Designing a nanobody against a Sorangium ester cyclase

An arginine sits on a helix of the target, an ester cyclase from Sorangium, with two glutamates nearby and a leucine one turn further along. This helix and the strands beside it form the site for a nanobody binder. All structures and outcomes here come from a model's predictions, and none has been measured.

Target sequence: MVNVVAVDPIAPASAAASAAEAEREVVLTFYRAFSERRPELIDEAVTQDWEDIPLPPGHGRGPESVKPILRAFFEAFPDVHIAVLDILQEPGRVAVRSLLTGTHRGTFMGVAPTGKEISVACHDFHALQNGRIARTWHLEDWFTALAQIGAWPPAR

Starting nanobody: QVQLVESGGGLVQAGGSLRLACIASGRTFRTLAMAWFRQAPGKEREFVAAISSKKGSTYYGESVKGRFTISRDNAKNTVYLQMNRLKPEDTAVYFCAAQYVPGLDISRPKRYPFWGQGTQVTVSS

This is the structural model for those sequences.
């Protein structure tokens, strides 16, 4: 936003901009965990009781529950990258539109490596508490990924 | 979505200087890593310089190190490229690029989702 000089002369607009920047940086650390393939960065981004919605079957809350999923994903796509395309936010809430890319080099959703590339739209809505992500509502277009690697529609 | 607009290109004699500017849209400039790339006719796009969002660390391609300086003005949503001691081989279209999450290699053009349309720099002998 271009700063509007007439509404609130100085302090609240500047403090709000700093708070928005801090929340944006915390949320971006979540995506760095994928692009740098460093699962430990999740510890810096989320709360200890972080709720990932939907929660993968057999997994609990918090950063330790997601790290095995990330490691398995990095084996399947060792060149994974997430490009953040849009960020919309208000205090305590950050929505992210991103594009996940990678080359299929390990087993993914039961499909043996194909060497094909994926490009998957991802939408995330984050709620923050105490400067970290406490809840994430997420969707990824995995049907497109399966089609890209030749696994959808299933063989007849 | 971030939009980038370059300016400041033109014709300059060898040994001269130019300053390019790139203005970014929106309220997220301070969190963007910014970069300059260039492309001469018939050649691949070449990394010129980058500046990180947090510490403002700067990175330069070998062919421009010591001659070019990248800087940013967060109040104006603007990144600059000061080009000194220009050579005919610096002739190219210069592109501004941006990304939120640079990963491990800030110099890879494929990792940048946001690009300007480019500005022509021509260095005559």
């Amino acid at each position: 936003m271009v700063n509007v000089v007439a509404v609130d002369p100085i302090a609240p607009a500047s403090a709000a901009a700093s708070a928005a920047e801090a929340e944006r940086e915390v949320v971006l650390t979540f995506y760095r965990a994928f692009s740098e393939r460093r699962p430990e960065l999740i510890d810096e981004a989320v709360t200890q009781d972080w709720e990932d919605i939907p929660l993968p079957p057999g997994h609990g809350r918090g950063p330790e529950s997601v790290k095995p999923i990330l490691r398995a994903f990095f084996e399947a796509f060792p060149d994974v990258h997430i490009a953040v395309l849009d960020i919309l936010q208000e205090p305590g809430r950050v929505a992210v539109r991103s594009l996940l890319t990678g080359t299929h080099r390990g087993t993914f959703m039961g499909v043996a490596p194909t060497g094909k590339e994926i490009s998957v739209a991802c939408h995330d809505f984050h709620a923050l508490q105490n400067g970290r992500i406490a809840r994430t509502w997420h969707l990824e277009d995995w049907f497109t990924a399966l089609a890209q690697i030749g696994a959808w529609p299933p063989a007849r | 979505q971030v939009q980038l607009v370059e300016s400041g290109g033109g014709l300059v004699q060898a040994g001269g200087s130019l300053r390019l500017a790139c203005i970014a849209s929106g309220r997220t400039f301070r969190t963007l890593a910014m970069a300059w790339f260039r492309q001469a006719p018939g050649k691949e796009r070449e990394f010129v310089a980058a500046i990180s969002s947090k510490k403002g660390s700067t990175y330069y391609g070998e062919s421009v190190k010591g001659r070019f300086t990248i800087s940013r003005d967060n109040a104006k949503n603007t990144v600059y490229l000061q080009m000194n001691r220009l050579k005919p081989e610096d002739t190219a279209v210069y592109f501004c690029a941006a990304q939120y999450v640079p990963g491990l290699d800030i110099s890879r053009p494929k990792r940048y989702p946001f690009w300007g349309q480019g500005t022509q720099v021509t260095v005559s002998s």

Numbering runs sequentially along each chain and follows no antibody scheme. In the starting model, the binder's CDR1 loop faces that arginine, target R24, with binder T28 and T31 against it and binder R30 paired with target E21. In CDR3, binder Y100 lies on target L28, V84 and I87, and V101 meets target Y31 and R32. Binder L104 touches target E36, R111 rests on target H81, and P113 and F114 cover target L85. Every swap is made in the binder and judged against the running best, which begins as the starting nanobody.

What does G26->L do in CDR1? Predicted binding is reduced. Neither the glycine nor the leucine keeps a steady hold on the target, so contacts do not explain the loss. Glycine allows backbone angles that are difficult for other residues, and the loop may need that freedom.

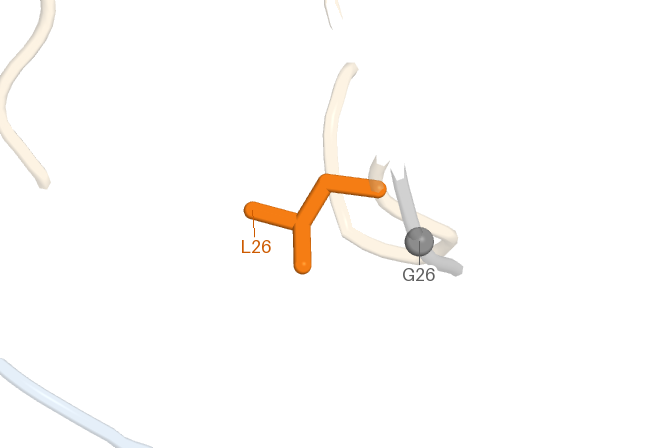
G26->L, with no target residue near enough to draw; close-ups show the old side chain in gray, the new one in orange and target residues in blue. Each close-up shows one of several predicted models, with close polar atoms joined by dashes; the text follows the consensus of the predictions, so the two can differ.

How does CDR3 take P113->S together with F114->M? Computed binding goes down sharply. Both original residues lie against target L85, and without them the model cannot place the binder reliably. Losing a rigid proline and an aromatic ring could loosen the loop and uncover the leucine, though the blame cannot be divided between the swaps.

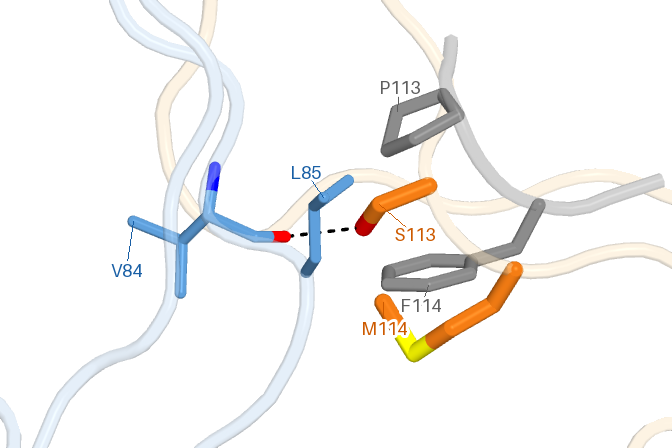
P113->S and F114->M beside target V84 and L85.

What follows from Y100->Q, also in CDR3? The modelled interaction gets much weaker. Tyrosine spans target L28, V84 and I87, a nonpolar patch joining helix to strand, whereas the glutamine design has no dependable docked position. A flexible, polar side chain is probably a poor substitute for a broad ring on this surface.

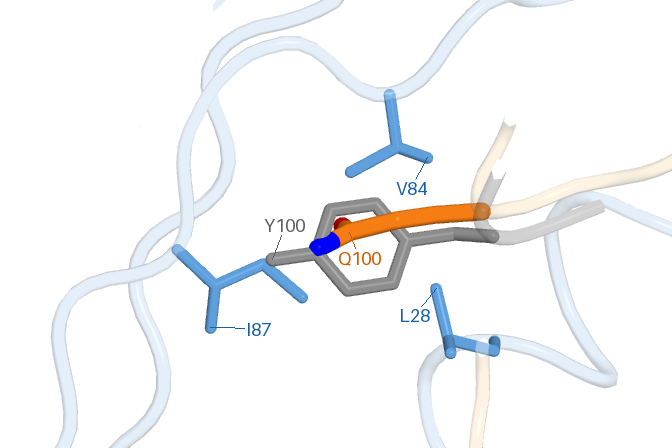
Y100->Q with target L28, V84 and I87.

And the CDR3 pair Q99->M and P109->A? Predicted binding is improved, and both swaps enter the running best. Neither position touches the target steadily before or after, and binder L104 even loses its contact with target E36. The contacts leave the gain unexplained, though one or both swaps may alter how the loop settles.

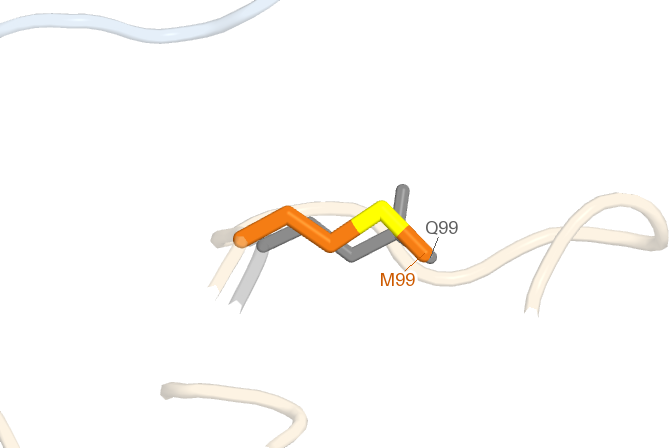
Q99->M, with no target residue close enough to appear.

What happens with Y100->D? This swap is predicted to impair binding severely. The ring's contacts with target L28, V84 and I87 give way to an uncertain placement of the whole binder. Aspartate is short and charged, so it would cover little of the patch and be costly to bury there.

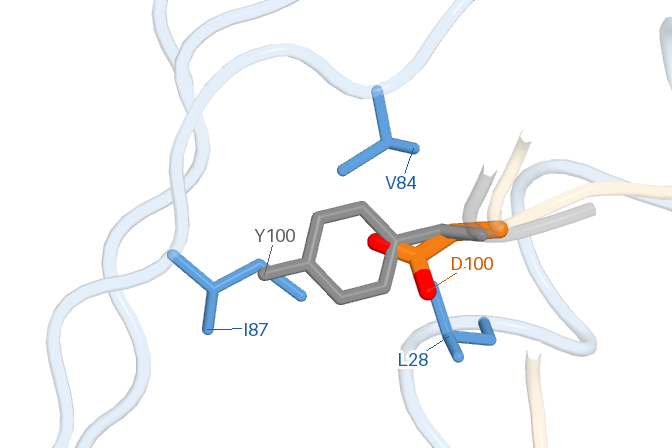
Y100->D with target L28, V84 and I87.

How do P113->F and F114->Y fare together? The design is far less likely to bind, by the model. Proline and phenylalanine both rest on target L85 in the running best, but the variant yields no trustworthy complex. Both replacements are larger, so crowding is plausible, as is a change in loop shape once the proline is gone.

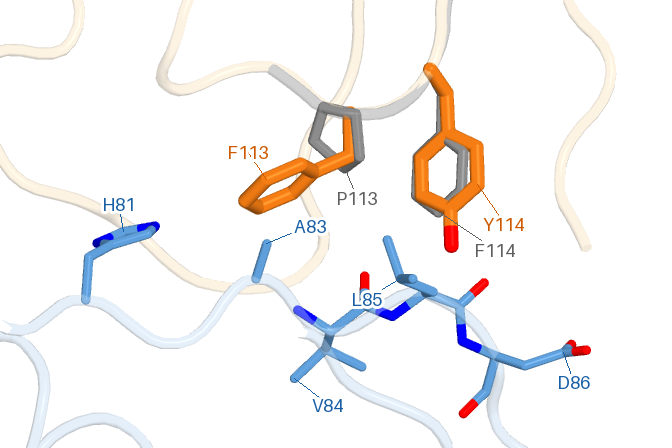
P113->F and F114->Y, laid onto the earlier design's pose, with target H81, A83, V84, L85 and D86.

What comes of R27->I in CDR1 with K54->N in CDR2? Computed binding falls steeply. Binder R27 only grazes target R24, while K54 forms a salt bridge with target E25. After the swaps, the model finds no convincing fit. Two positive charges disappear near the helix's glutamates, which may matter, but this design cannot separate their effects.

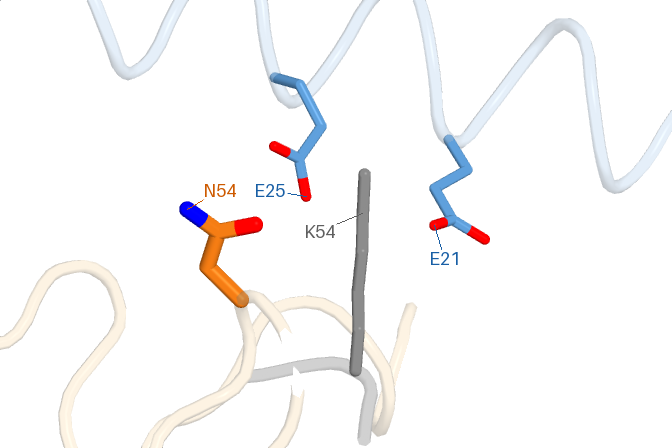
K54->N, laid onto the earlier design's pose, with target E21 and E25.

Where do the CDR3 swaps Y100->F and R111->K lead? The modelled interaction gets weaker. Phenylalanine still covers target L28, V84 and I87, and lysine still lies against target H81, so the contacts offer no clear reason. The cost could lie in tyrosine's lost hydroxyl or arginine's flat guanidinium group. The complex does stay in place, consistent with a ring suiting position 100.

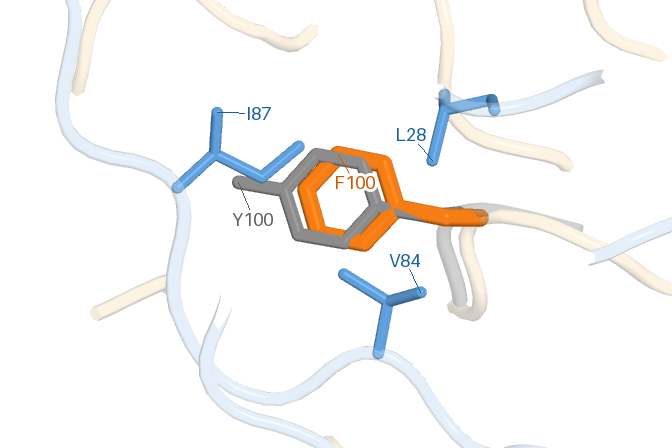
Y100->F with target L28, V84 and I87.

What is the effect of T31->S in CDR1? It is predicted to improve binding and joins the running best. Like threonine, serine sits against target R24 and hydrogen-bonds to it, but it also gains a hydrogen bond to target E25. A hydroxyl can both accept and donate, which suits neighboring positive and negative residues. Removing the methyl group probably lets it reach both.

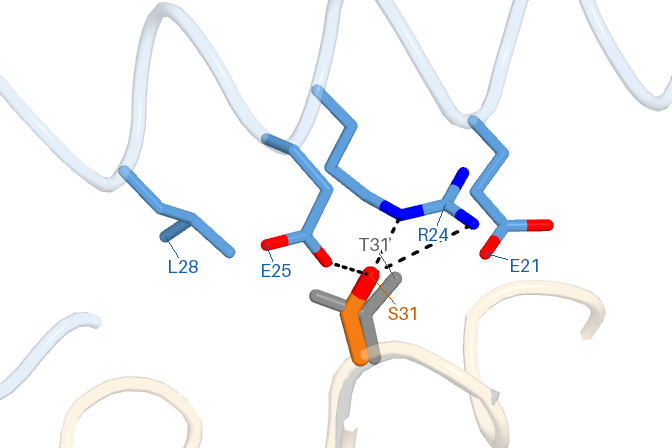
T31->S among target E21, R24, E25 and L28.

What about R30->P in CDR1 with Y100->R in CDR3? Predicted binding is greatly reduced. Binder R30 supplies a salt bridge to target E21 and Y100 covers the nonpolar patch, and with both replaced the docking becomes uncertain. Putting a charge where the ring was might be enough, given the earlier swaps there, although proline could also distort CDR1.

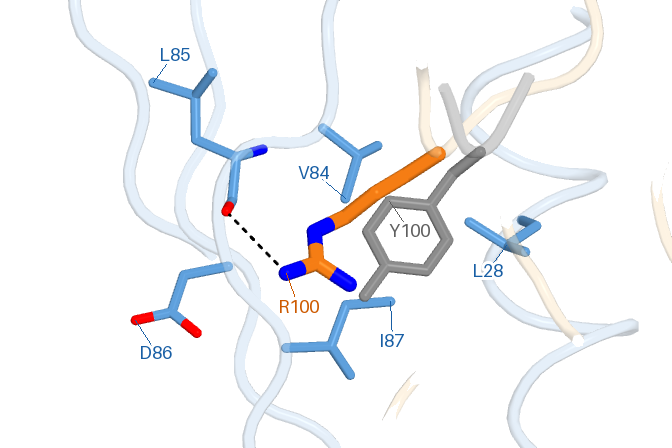
Y100->R with target L28, V84, L85, D86 and I87.

How does CDR1 respond to R30->S and S31->D? Computed binding goes down. At binder position 30, a hydrogen bond to target E21 replaces the salt bridge and side-chain packing. Aspartate at 31 forms a salt bridge with target R24 and lies against R24 and L28, but it gives up serine's bond to target E25 and brings a negative charge close to target E21. The new ion pair apparently cannot make up for the rest.

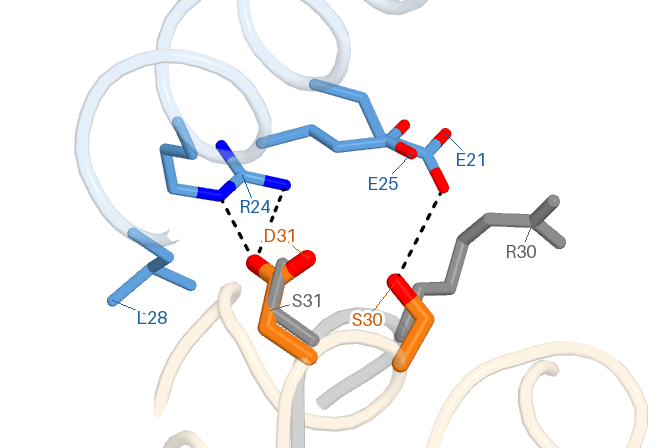
S31->D and R30->S among target E21, R24, E25 and L28.

What do V101->N and F114->L do in CDR3? The modelled interaction gets stronger, and both swaps are carried forward. Valine by now rests on target L28 and R32; asparagine keeps those contacts and adds a hydrogen bond to the backbone of L28. Leucine at 114 only brushes target L85, where phenylalanine sat closely, and binder Q1 in the framework gains contact with target D86. The backbone bond is an appealing explanation, but neither swap is tested alone.

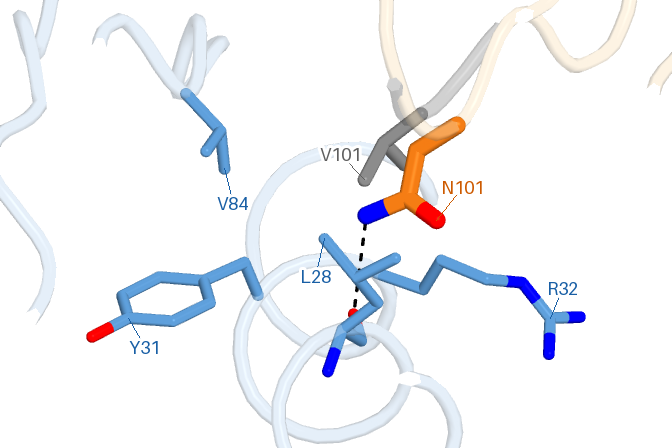
V101->N with target L28, Y31, R32 and V84.

What results from S31->G with Y100->N? The pair is predicted to impair binding heavily, and the model no longer settles on a complex. Glycine lacks the hydroxyl that bonds to target R24 and E25, and asparagine is small and polar for the patch of target L28, V84 and I87. Either loss could contribute.

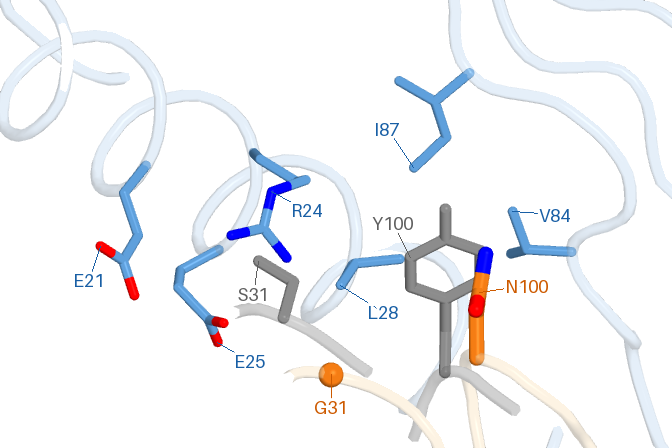
Y100->N and S31->G with target E21, R24, E25, L28, V84 and I87.

How does S31->D fare alongside R111->L? Predicted binding drops a long way. Aspartate again trades serine's hydrogen bonds for a salt bridge with target R24, lying against R24 and L28 with its charge near target E21. Leucine still touches target H81, though it lacks arginine's reach and charge. Repulsion from E21 would fit both designs carrying this aspartate, but each includes a second swap.

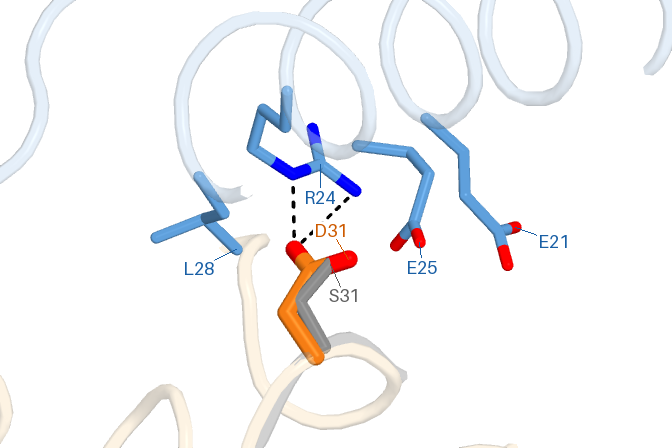
S31->D among target E21, R24, E25 and L28.

And Y100->V combined with R111->L? By the model, this design is much less likely to bind. The running best's contacts with target L28, V84, I87 and H81 give way to an unreliable placement. Valine is nonpolar but probably too short to span the patch as a ring does. That remains tentative, because R111->L also appears in the preceding design.

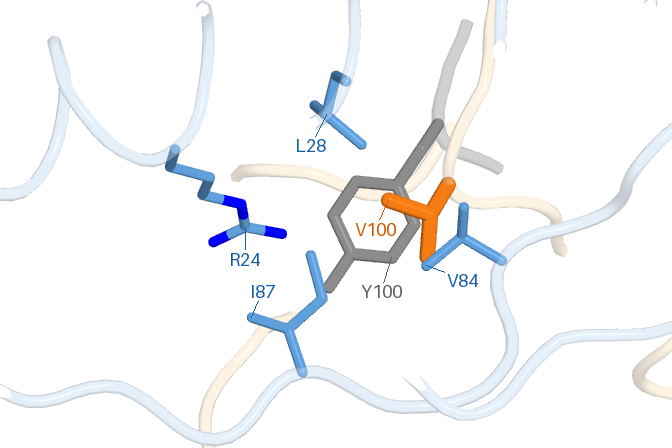
Y100->V with target R24, L28, V84 and I87.

What does K54->I do in CDR2? Predicted binding is essentially unchanged, and the running best keeps its lysine. That lysine now simply rests against target E25, while isoleucine makes only glancing contact with target E21 and E25. The position seems to contribute little here, which raises the possibility that R27->I drove the earlier loss with K54->N, though the background and the replacement differ.

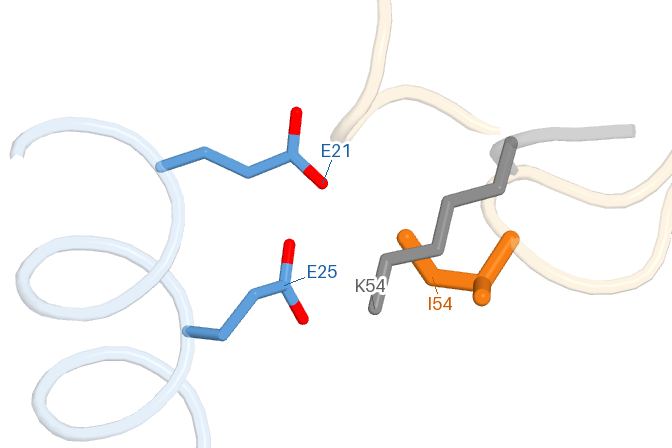
K54->I near target E21 and E25.

What happens when R27->Y accompanies R111->S? The modelled interaction becomes far weaker. Where binder R27 skims target R24, tyrosine lies against target Q89 and hydrogen-bonds to its backbone. Serine at 111 has no steady target contact, binder L104 comes to rest on target H81, and binder N101 loses its bond to the backbone of target L28. CDR3 appears to shift, so the new contacts come at the expense of established ones.

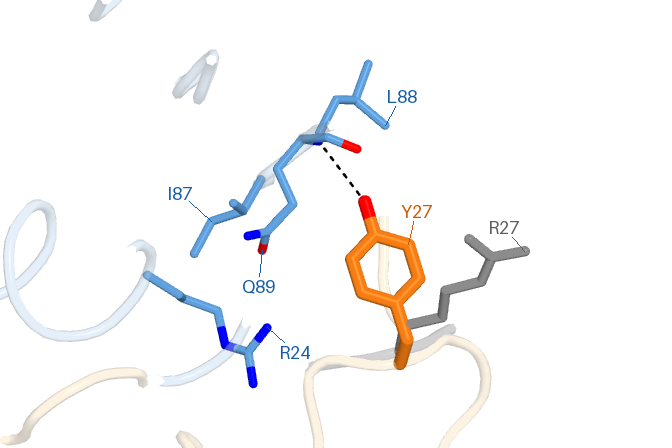
R27->Y with target R24, I87, L88 and Q89.

The best design overall carries T31->S, Q99->M, V101->N, P109->A and F114->L. Its predicted binding is greatly improved over the start, and the model is confident of its interface. In that complex, binder Q1 hydrogen-bonds to target D86 and R97, and binder P113 lies on target A83 as well as L85.

Final nanobody: QVQLVESGGGLVQAGGSLRLACIASGRTFRSLAMAWFRQAPGKEREFVAAISSKKGSTYYGESVKGRFTISRDNAKNTVYLQMNRLKPEDTAVYFCAAMYNPGLDISRAKRYPLWGQGTQVTVSS

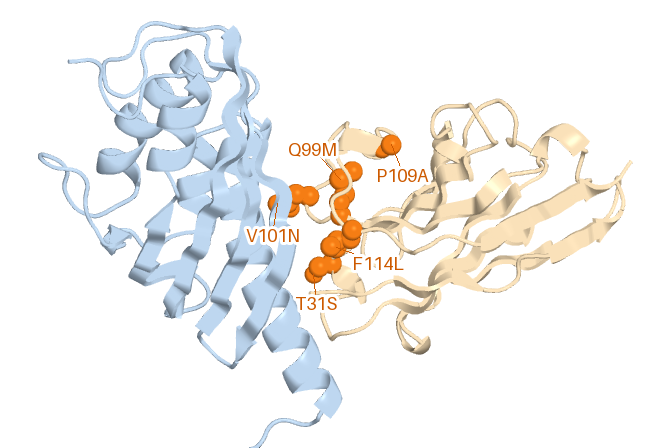
The whole final complex, with the target in pale blue, the binder in pale orange and side chains that differ from the start as orange spheres.

Above all, the predictions favor an aromatic ring at binder position 100, covering target L28, V84 and I87, with tyrosine the best supported choice. Every design without a ring there loses its reliable placement. On the charged stretch of helix, they favor a small hydroxyl at binder position 31, where serine reaches both target R24 and E25. Both preferences rest on single swaps.

Evidence from paired swaps favors arginine at binder position 30 for target E21, arginine at 111 against target H81, and proline at 113 over target A83 and L85. Asparagine at 101 can reach the backbone of target L28, and in its company leucine serves at 114. Away from steady contact, the predictions favor keeping G26 and the pair M99 and A109, while position 54 accepts either lysine or isoleucine.

The predictions argue against small or charged side chains on the nonpolar patch and, less firmly, against a negative charge near target E21, added bulk beside target L85, or replacing binder R27.